Scientist: The target is small nuclear ribonucleoprotein E: MTYKTENVRKFNLLPINVLFRCLVNKSRIQVWLRDNVNLRIEGTLLGFDEHFNLVLDDAERVEKHKARKMLGRTFVKGESLILVRSIDGASVA

The starting antibody Fv, numbered sequentially along each chain, is: VH: EVQLVESGGGLVQPGGSLRLSCAASGFTSGYYDDNWVRQAPGKGLEWVSYISQDGGFTYYADSVKGRFTISRDNAKNSLYLQMNSLRAEDTAVYYCARINYRLRGGYAFDHWGQGTLVTVSS VL: DIQLTQSPSSLSASVGDRVTITCQASQDIGSNLNWYQQKPGKAPKLLIYDASTLHTGVPSRFSGSGSGTDFTFTISSLQPEDIATYYCQQGLGIFKTTFGGGTKVEIK

Structure prediction before any mutation:
Amino acid sequence: MTYKTENVRKFNLLPINVLFRCLVNKSRIQVWLRDNVNLRIEGTLLGFDEHFNLVLDDAERVEKHKARKMLGRTFVKGESLILVRSIDGASVA
Amino acid sequence: EVQLVESGGGLVQPGGSLRLSCAASGFTSGYYDDNWVRQAPGKGLEWVSYISQDGGFTYYADSVKGRFTISRDNAKNSLYLQMNSLRAEDTAVYYCARINYRLRGGYAFDHWGQGTLVTVSS
Amino acid sequence: DIQLTQSPSSLSASVGDRVTITCQASQDIGSNLNWYQQKPGKAPKLLIYDASTLHTGVPSRFSGSGSGTDFTFTISSLQPEDIATYYCQQGLGIFKTTFGGGTKVEIK
């Protein structure tokens, strides 16, 4: 998946409603990291705070063309986030 | 069988400090996060603080942030709450409470201690 | 922040009566609501989690239902040992959990 630079402002506006819905539904989410655009972390959202720091459970490290690596419970700093999206909706549809 | 026992409550003046302890015993291996929950006399329950099992993440209610510090010592099976700059509104019974993430569904407190009373008064 | 409003704040009923307590959340919380019993002088005890699932060892006269914003806790036939205060709690995540104001249940 390629990150488009033209949409940086949209992706930097993390919608609190999306995170809240993911929390309510115990959704598995994918996060994109500012400092490593080739790295994704996937996991179940356990909580988030007012600074968009996230706690994920059953987390996996995902890199293009590499095997997934299990991380377990993982903290992601809000300042590192570019984008957060639910990946359960794609599976259920 | 898991048992949680709080200690360290007592009478303290406003602005004072107090350290609560919670000793866990009889528990088996598991993924447990620990919390403090308080109940002012004649009032309802109020969540105070959270700490992850490894101690790597902590969180506080806004009413206590900056004054209270949660910590744990897993070698001693103990949870602590350091309370500084105490105020009259901190008067409550303080419970340690444990979430077992093996329960499906919401993050419920399936184990509670008996509570320890903290009274903040001149 | 999620506010939980319990109703009623207190009630009095006879042994054998059906008792119903409600909890309303300020936002849609799915099924992420738990119920506790607290007897006088004792710590709270988990009765129901995930809106409707009975915790281990809880008598079947206790039940819960609802989703979204409106939740109901029911005692199908009140017993003398059920004198307690009952609390709902939103269990969305590991942060900032909140409790309802409680419902005190007494025997007539």

Every structure and effect here is computed, with nothing measured in a lab.

The first round makes Y to S at position H:59 (heavy chain) and F to V at position L:95 (light chain). H:Y59 rests against target D49 and hydrogen-bonds to E50, while L:F95 covers G47 and F48; target residues carry no prefix. Will the binder engage more strongly?

Colleague: No, less strongly by prediction, so the start remains the parent. No reliable pose emerges. Lost aromatic surface may be responsible, though neither replacement is isolated.

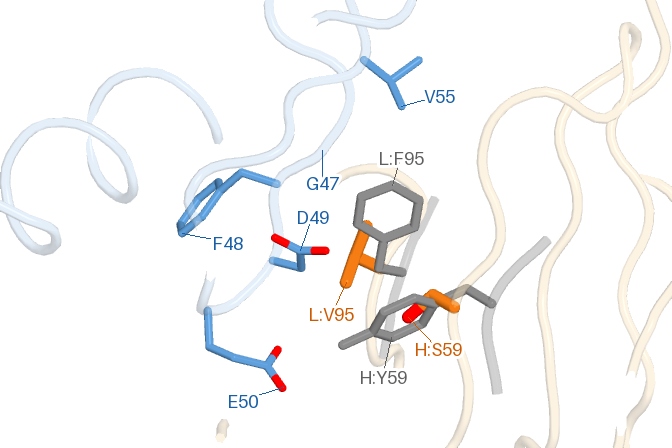
L:95 F to V and H:59 Y to S, with old side chains gray, new ones orange, and target G47, F48, D49 and E50 blue. Throughout, dashed lines are the polar contacts of just the one model drawn; some don't hold up in repeat predictions, and the text doesn't count them.

Scientist: Next come G to R at position H:105, Y to G at H:107 and N to I at L:32. H:G105 grazes K26, H:Y107 leans on L46, and L:N32 hydrogen-bonds to K26 and the V24 backbone. What is the expected effect?

Colleague: They are expected to diminish binding greatly. The placement is uncertain, but removing a packing ring and hydrogen-bonding groups together plausibly costs too much.

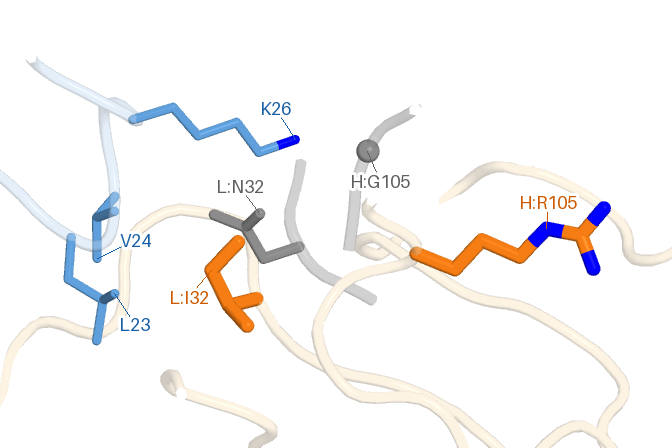
L:32 N to I and H:105 G to R, with target L23, V24 and K26.

Scientist: Would Y to L at position H:101, where the ring lies against R73, make the binder better?

Colleague: Probably, yes: predicted binding improves, and this becomes the parent. Leucine only brushes R73, and L:I94 loses its V55 contact, so the contacts don't explain the gain.

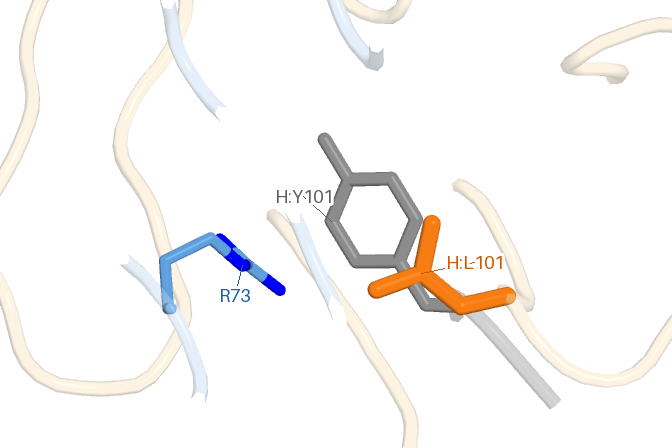
H:101 Y to L, with target R73.

Scientist: Take G to A at position H:105, which grazes K26, and L to Y at L:92, which nestles against helix residues F20, L23 and V24. Does that make a better binder?

Colleague: No, a far worse one in the prediction, with no dependable pose. Tyrosine may be too bulky for that hydrophobic patch, although the alanine could contribute.

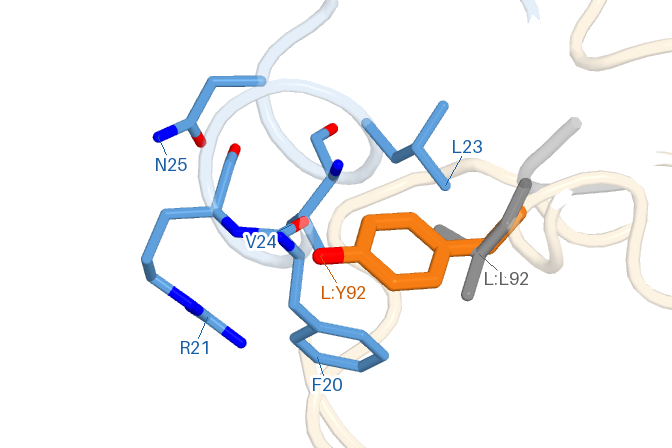
L:92 L to Y, overlaid on the parent's pose, with target F20, L23 and V24.

Scientist: Will I to L at position H:99 and T to S at L:53 strengthen engagement? Neither old residue touches the target steadily.

Colleague: Yes, stronger binding is predicted, and both carry forward. The new residues also lack steady contacts, but H:Y31 now presses against D57 and hydrogen-bonds to it and R73, suggesting an indirect loop adjustment.

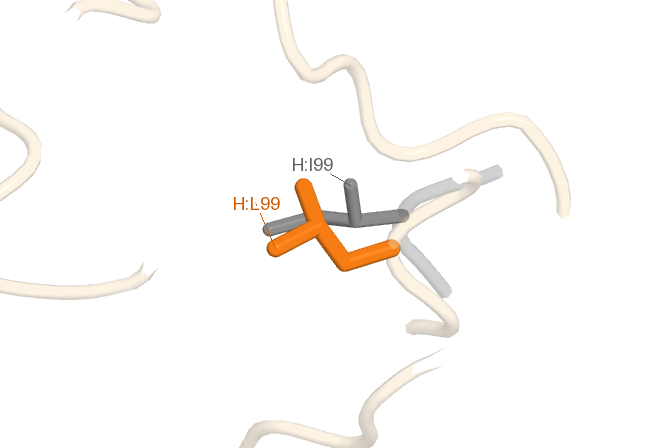
H:99 I to L, with no target residue close enough to draw.

Scientist: What should I expect from Y to N at position H:59 and L to D at H:101? The old residues just brush D49 and R73, respectively.

Colleague: Expect diminished binding. H:N59 still brushes D49. H:D101 forms a salt bridge with R73 but sits near the similarly negative D57, and H:Y31 loses its new contacts. Repulsion may outweigh the bridge, though the tyrosine's removal could matter too.

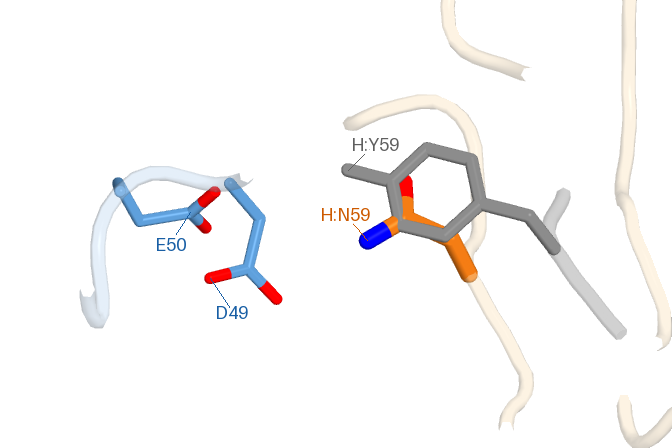
H:59 Y to N, with target D49 and E50.

Scientist: This round makes D to F at position L:28, N to T at L:32 and L to T at L:92. L:D28 has a salt bridge and backbone hydrogen bond with R21, and L:N32 hydrogen-bonds to V24 and K26. L:L92 covers the helix patch, with a backbone hydrogen bond to K26. Would the binder improve?

Colleague: Probably not; predicted binding looks about unchanged, so the parent stays. L:F28 settles against V24, L:T32 only skims V24 and K26, and L:T92 keeps leucine's contacts. H:Y31 adds packing against R73, and H:G105 a backbone hydrogen bond to K26. Gains may balance losses.

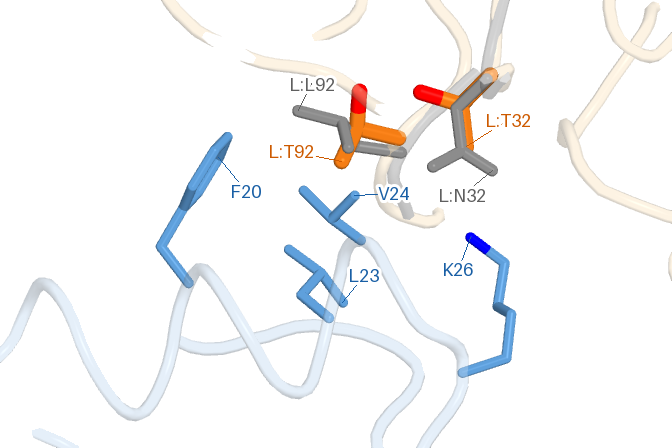
L:92 L to T and L:32 N to T, with target F20, L23, V24 and K26.

Scientist: Now take D to M at position H:34, G to R at H:105 and T to P at L:97. The glycine grazes K26, and the others have no steady contact. Does this make a better binder?

Colleague: Yes, by prediction it does, and it becomes the parent. None of the new residues holds a steady contact. L:F95 extends onto D49, while H:Y31 releases D57 and R73. That leaves the gain largely unexplained, though altered loop shape is possible.

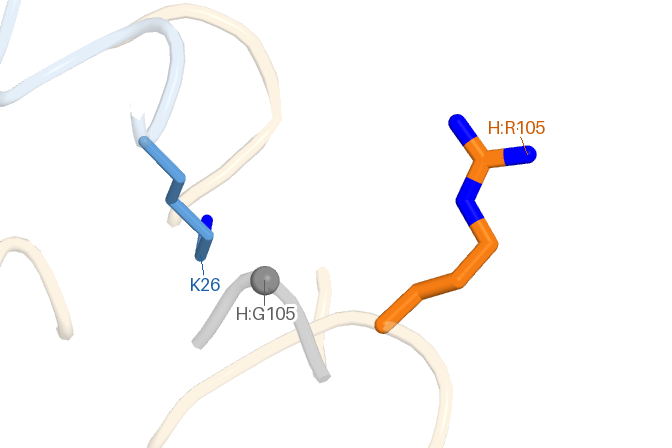
H:105 G to R, with target K26.

Scientist: Will D to S at position H:33 and F to M at H:57 tighten engagement? H:D33 forms a salt bridge with R73, and H:F57 lies across R73, T74 and F75.

Colleague: No, modelled binding is much weaker. Serine hydrogen-bonds to R73, and methionine keeps the ring's partners and adds V55. A neutral hydroxyl may substitute poorly for a charge, or a flexible chain for a flat ring.

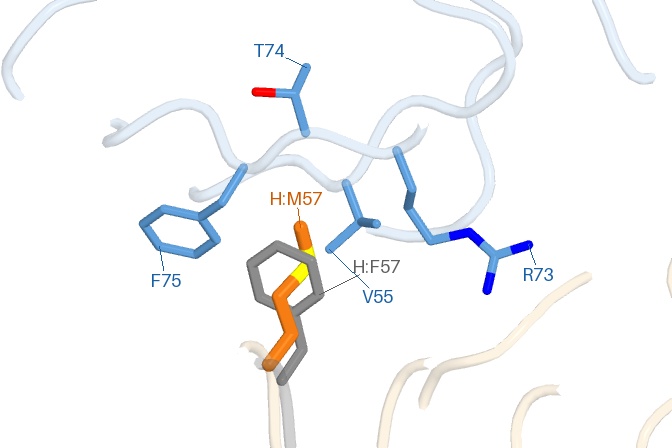
H:57 F to M, with target V55, R73, T74 and F75.

Scientist: What is the expected effect of Y to D at position H:107, whose ring rests on K26 and L46?

Colleague: It is expected to diminish binding. Aspartate hardly reaches K26 and loses L46. This lone replacement suggests the site values packing surface over a negative charge near lysine.

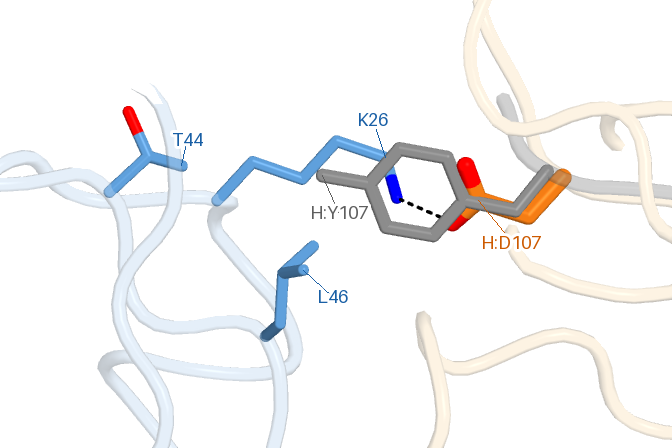
H:107 Y to D, with target K26, T44 and L46.

Scientist: Would D to I at position L:50, in faint contact with K26, improve the binder?

Colleague: Probably not; the prediction looks worse. Isoleucine finds no steady contact. Aspartate may offer longer-range attraction to K26, but so faint a contact is thin evidence.

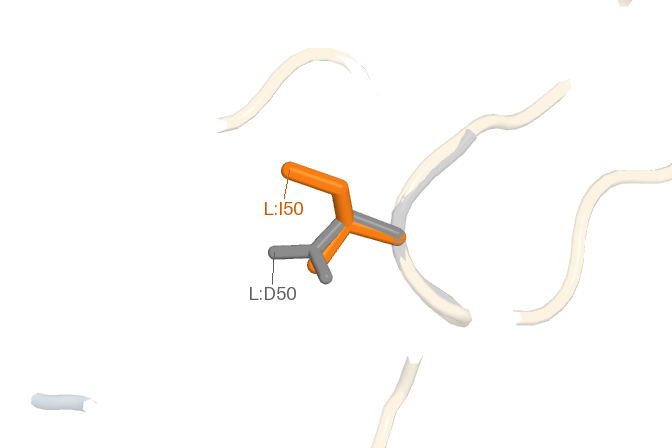
L:50 D to I, with the parent overlaid on the new pose and no target residue close enough to draw.

Scientist: Consider F to V at position H:57, which covers R73, T74 and F75, and F to L at L:95, which covers G47, F48, D49 and V55. Is that a better binder?

Colleague: No, it is predicted to be far worse. Valine contacts V55 and F75 but gives up R73 and T74, and leucine loses D49. H:Y59 gains packing and a hydrogen bond with D49, and L:K96 a salt bridge with E50. These apparently cannot make up for losing broad rings against the target's strands.

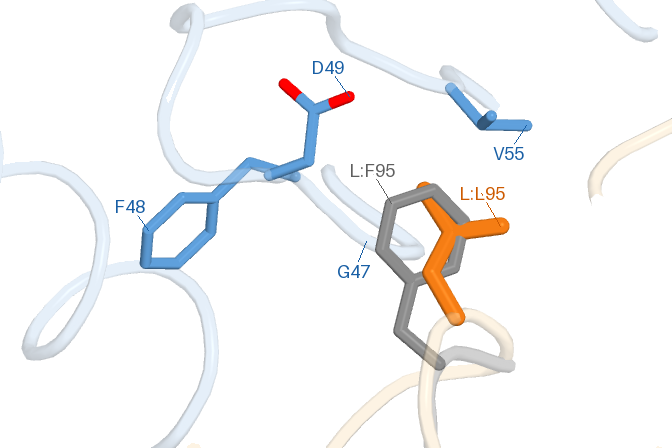
L:95 F to L, with target G47, F48, D49 and V55.

Scientist: Will Y to I at position H:59 and I to F at L:29 strengthen engagement? The tyrosine skims V55 and F75, and the isoleucine skims V24.

Colleague: No, computed binding is much weaker, with no trustworthy pose. Such light contacts explain little; either residue might instead support its neighbouring loop.

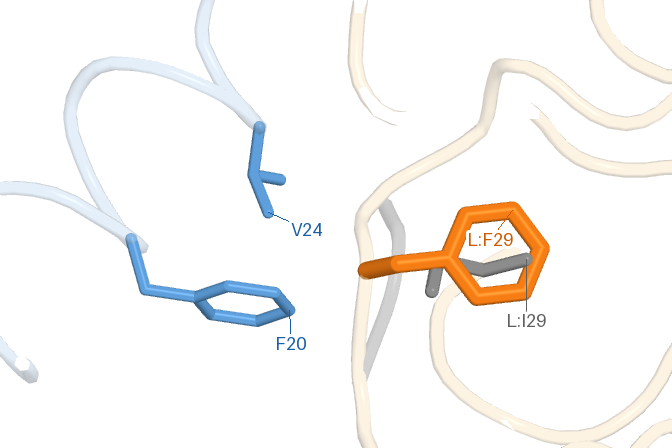
L:29 I to F, overlaid on the parent's pose, with target F20 and V24.

Scientist: What effect is expected from L to I at position H:101, G to D at L:93 and F to L at L:95? H:L101 now presses on L46, L:G93 grazes it, and L:F95 spans G47 to D49 and V55.

Colleague: Binding is expected to fall sharply, and the pose is unresolved. A charge beside hydrophobic L46 and the lost ring are both suspects, though the replacements cannot be separated.

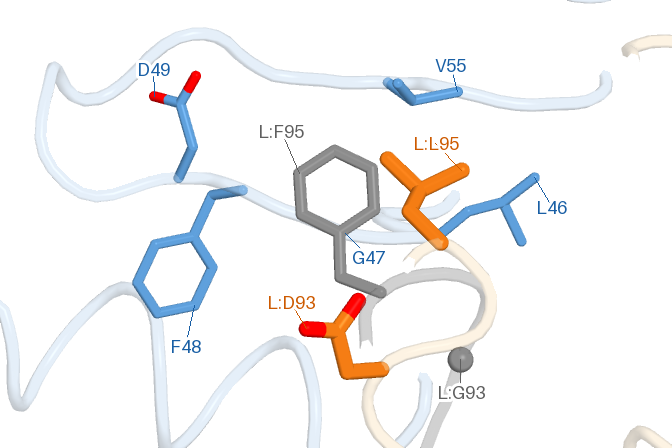
L:95 F to L and L:93 G to D, with target L46, G47, F48, D49 and V55.

Scientist: Would L to E at position L:92 and F to T at L:95 help? The leucine covers F20, L23 and V24, and the ring covers that same strand patch.

Colleague: Probably not; the prediction looks far worse and gives no reliable placement. Glutamate would bring charge to a hydrophobic surface, and threonine may cover too little of the strand.

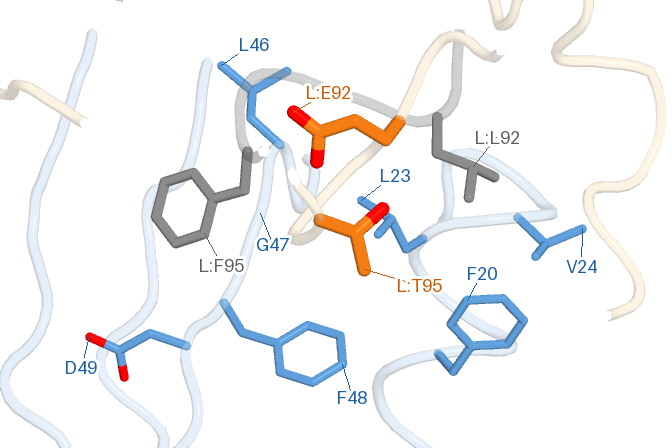
L:92 L to E and L:95 F to T, overlaid on the parent's pose, with target F20, L23, V24 and L46 to D49.

Scientist: Which design comes out best?

Colleague: The parent from round eight, predicted to bind far better than the start, with moderate confidence in its interface. It carries H:M34, H:L99, H:L101, H:R105, L:S53 and L:P97: VH: EVQLVESGGGLVQPGGSLRLSCAASGFTSGYYDMNWVRQAPGKGLEWVSYISQDGGFTYYADSVKGRFTISRDNAKNSLYLQMNSLRAEDTAVYYCARLNLRLRRGYAFDHWGQGTLVTVSS VL: DIQLTQSPSSLSASVGDRVTITCQASQDIGSNLNWYQQKPGKAPKLLIYDASSLHTGVPSRFSGSGSGTDFTFTISSLQPEDIATYYCQQGLGIFKPTFGGGTKVEIK

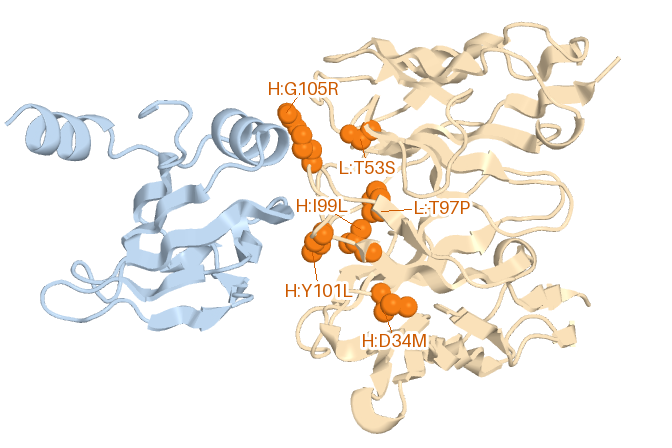
The final complex, with the target pale blue, the binder pale orange and side chains differing from the start as orange spheres.

Scientist: What does this target want from a binder?

Colleague: The predictions favor aromatic rings against its strands: L:F95 over G47 to D49 and V55, H:F57 over R73 to F75, and H:Y107 on L46 and the nearby loop's K26. Leucine suits H:101, also against L46, while L:I94 contacts L46 and V55 and pairs with the L46 backbone. The helix patch favors a modest, uncharged side chain at L:92, with L:I2 and L:Q27 also meeting F20.

Around this packing, H:D33 and H:R102 form salt bridges with R73 and D57, respectively. H:Y50 hydrogen-bonds to R73, and L:N32 to V24 and K26.

The predictions favor keeping L:D50 and H:Y59 too. They argue against shrinking the interface rings, enlarging L:92, or putting acidic residues at H:101, H:107, L:92 or L:93, though most of those warnings rest on combined replacements.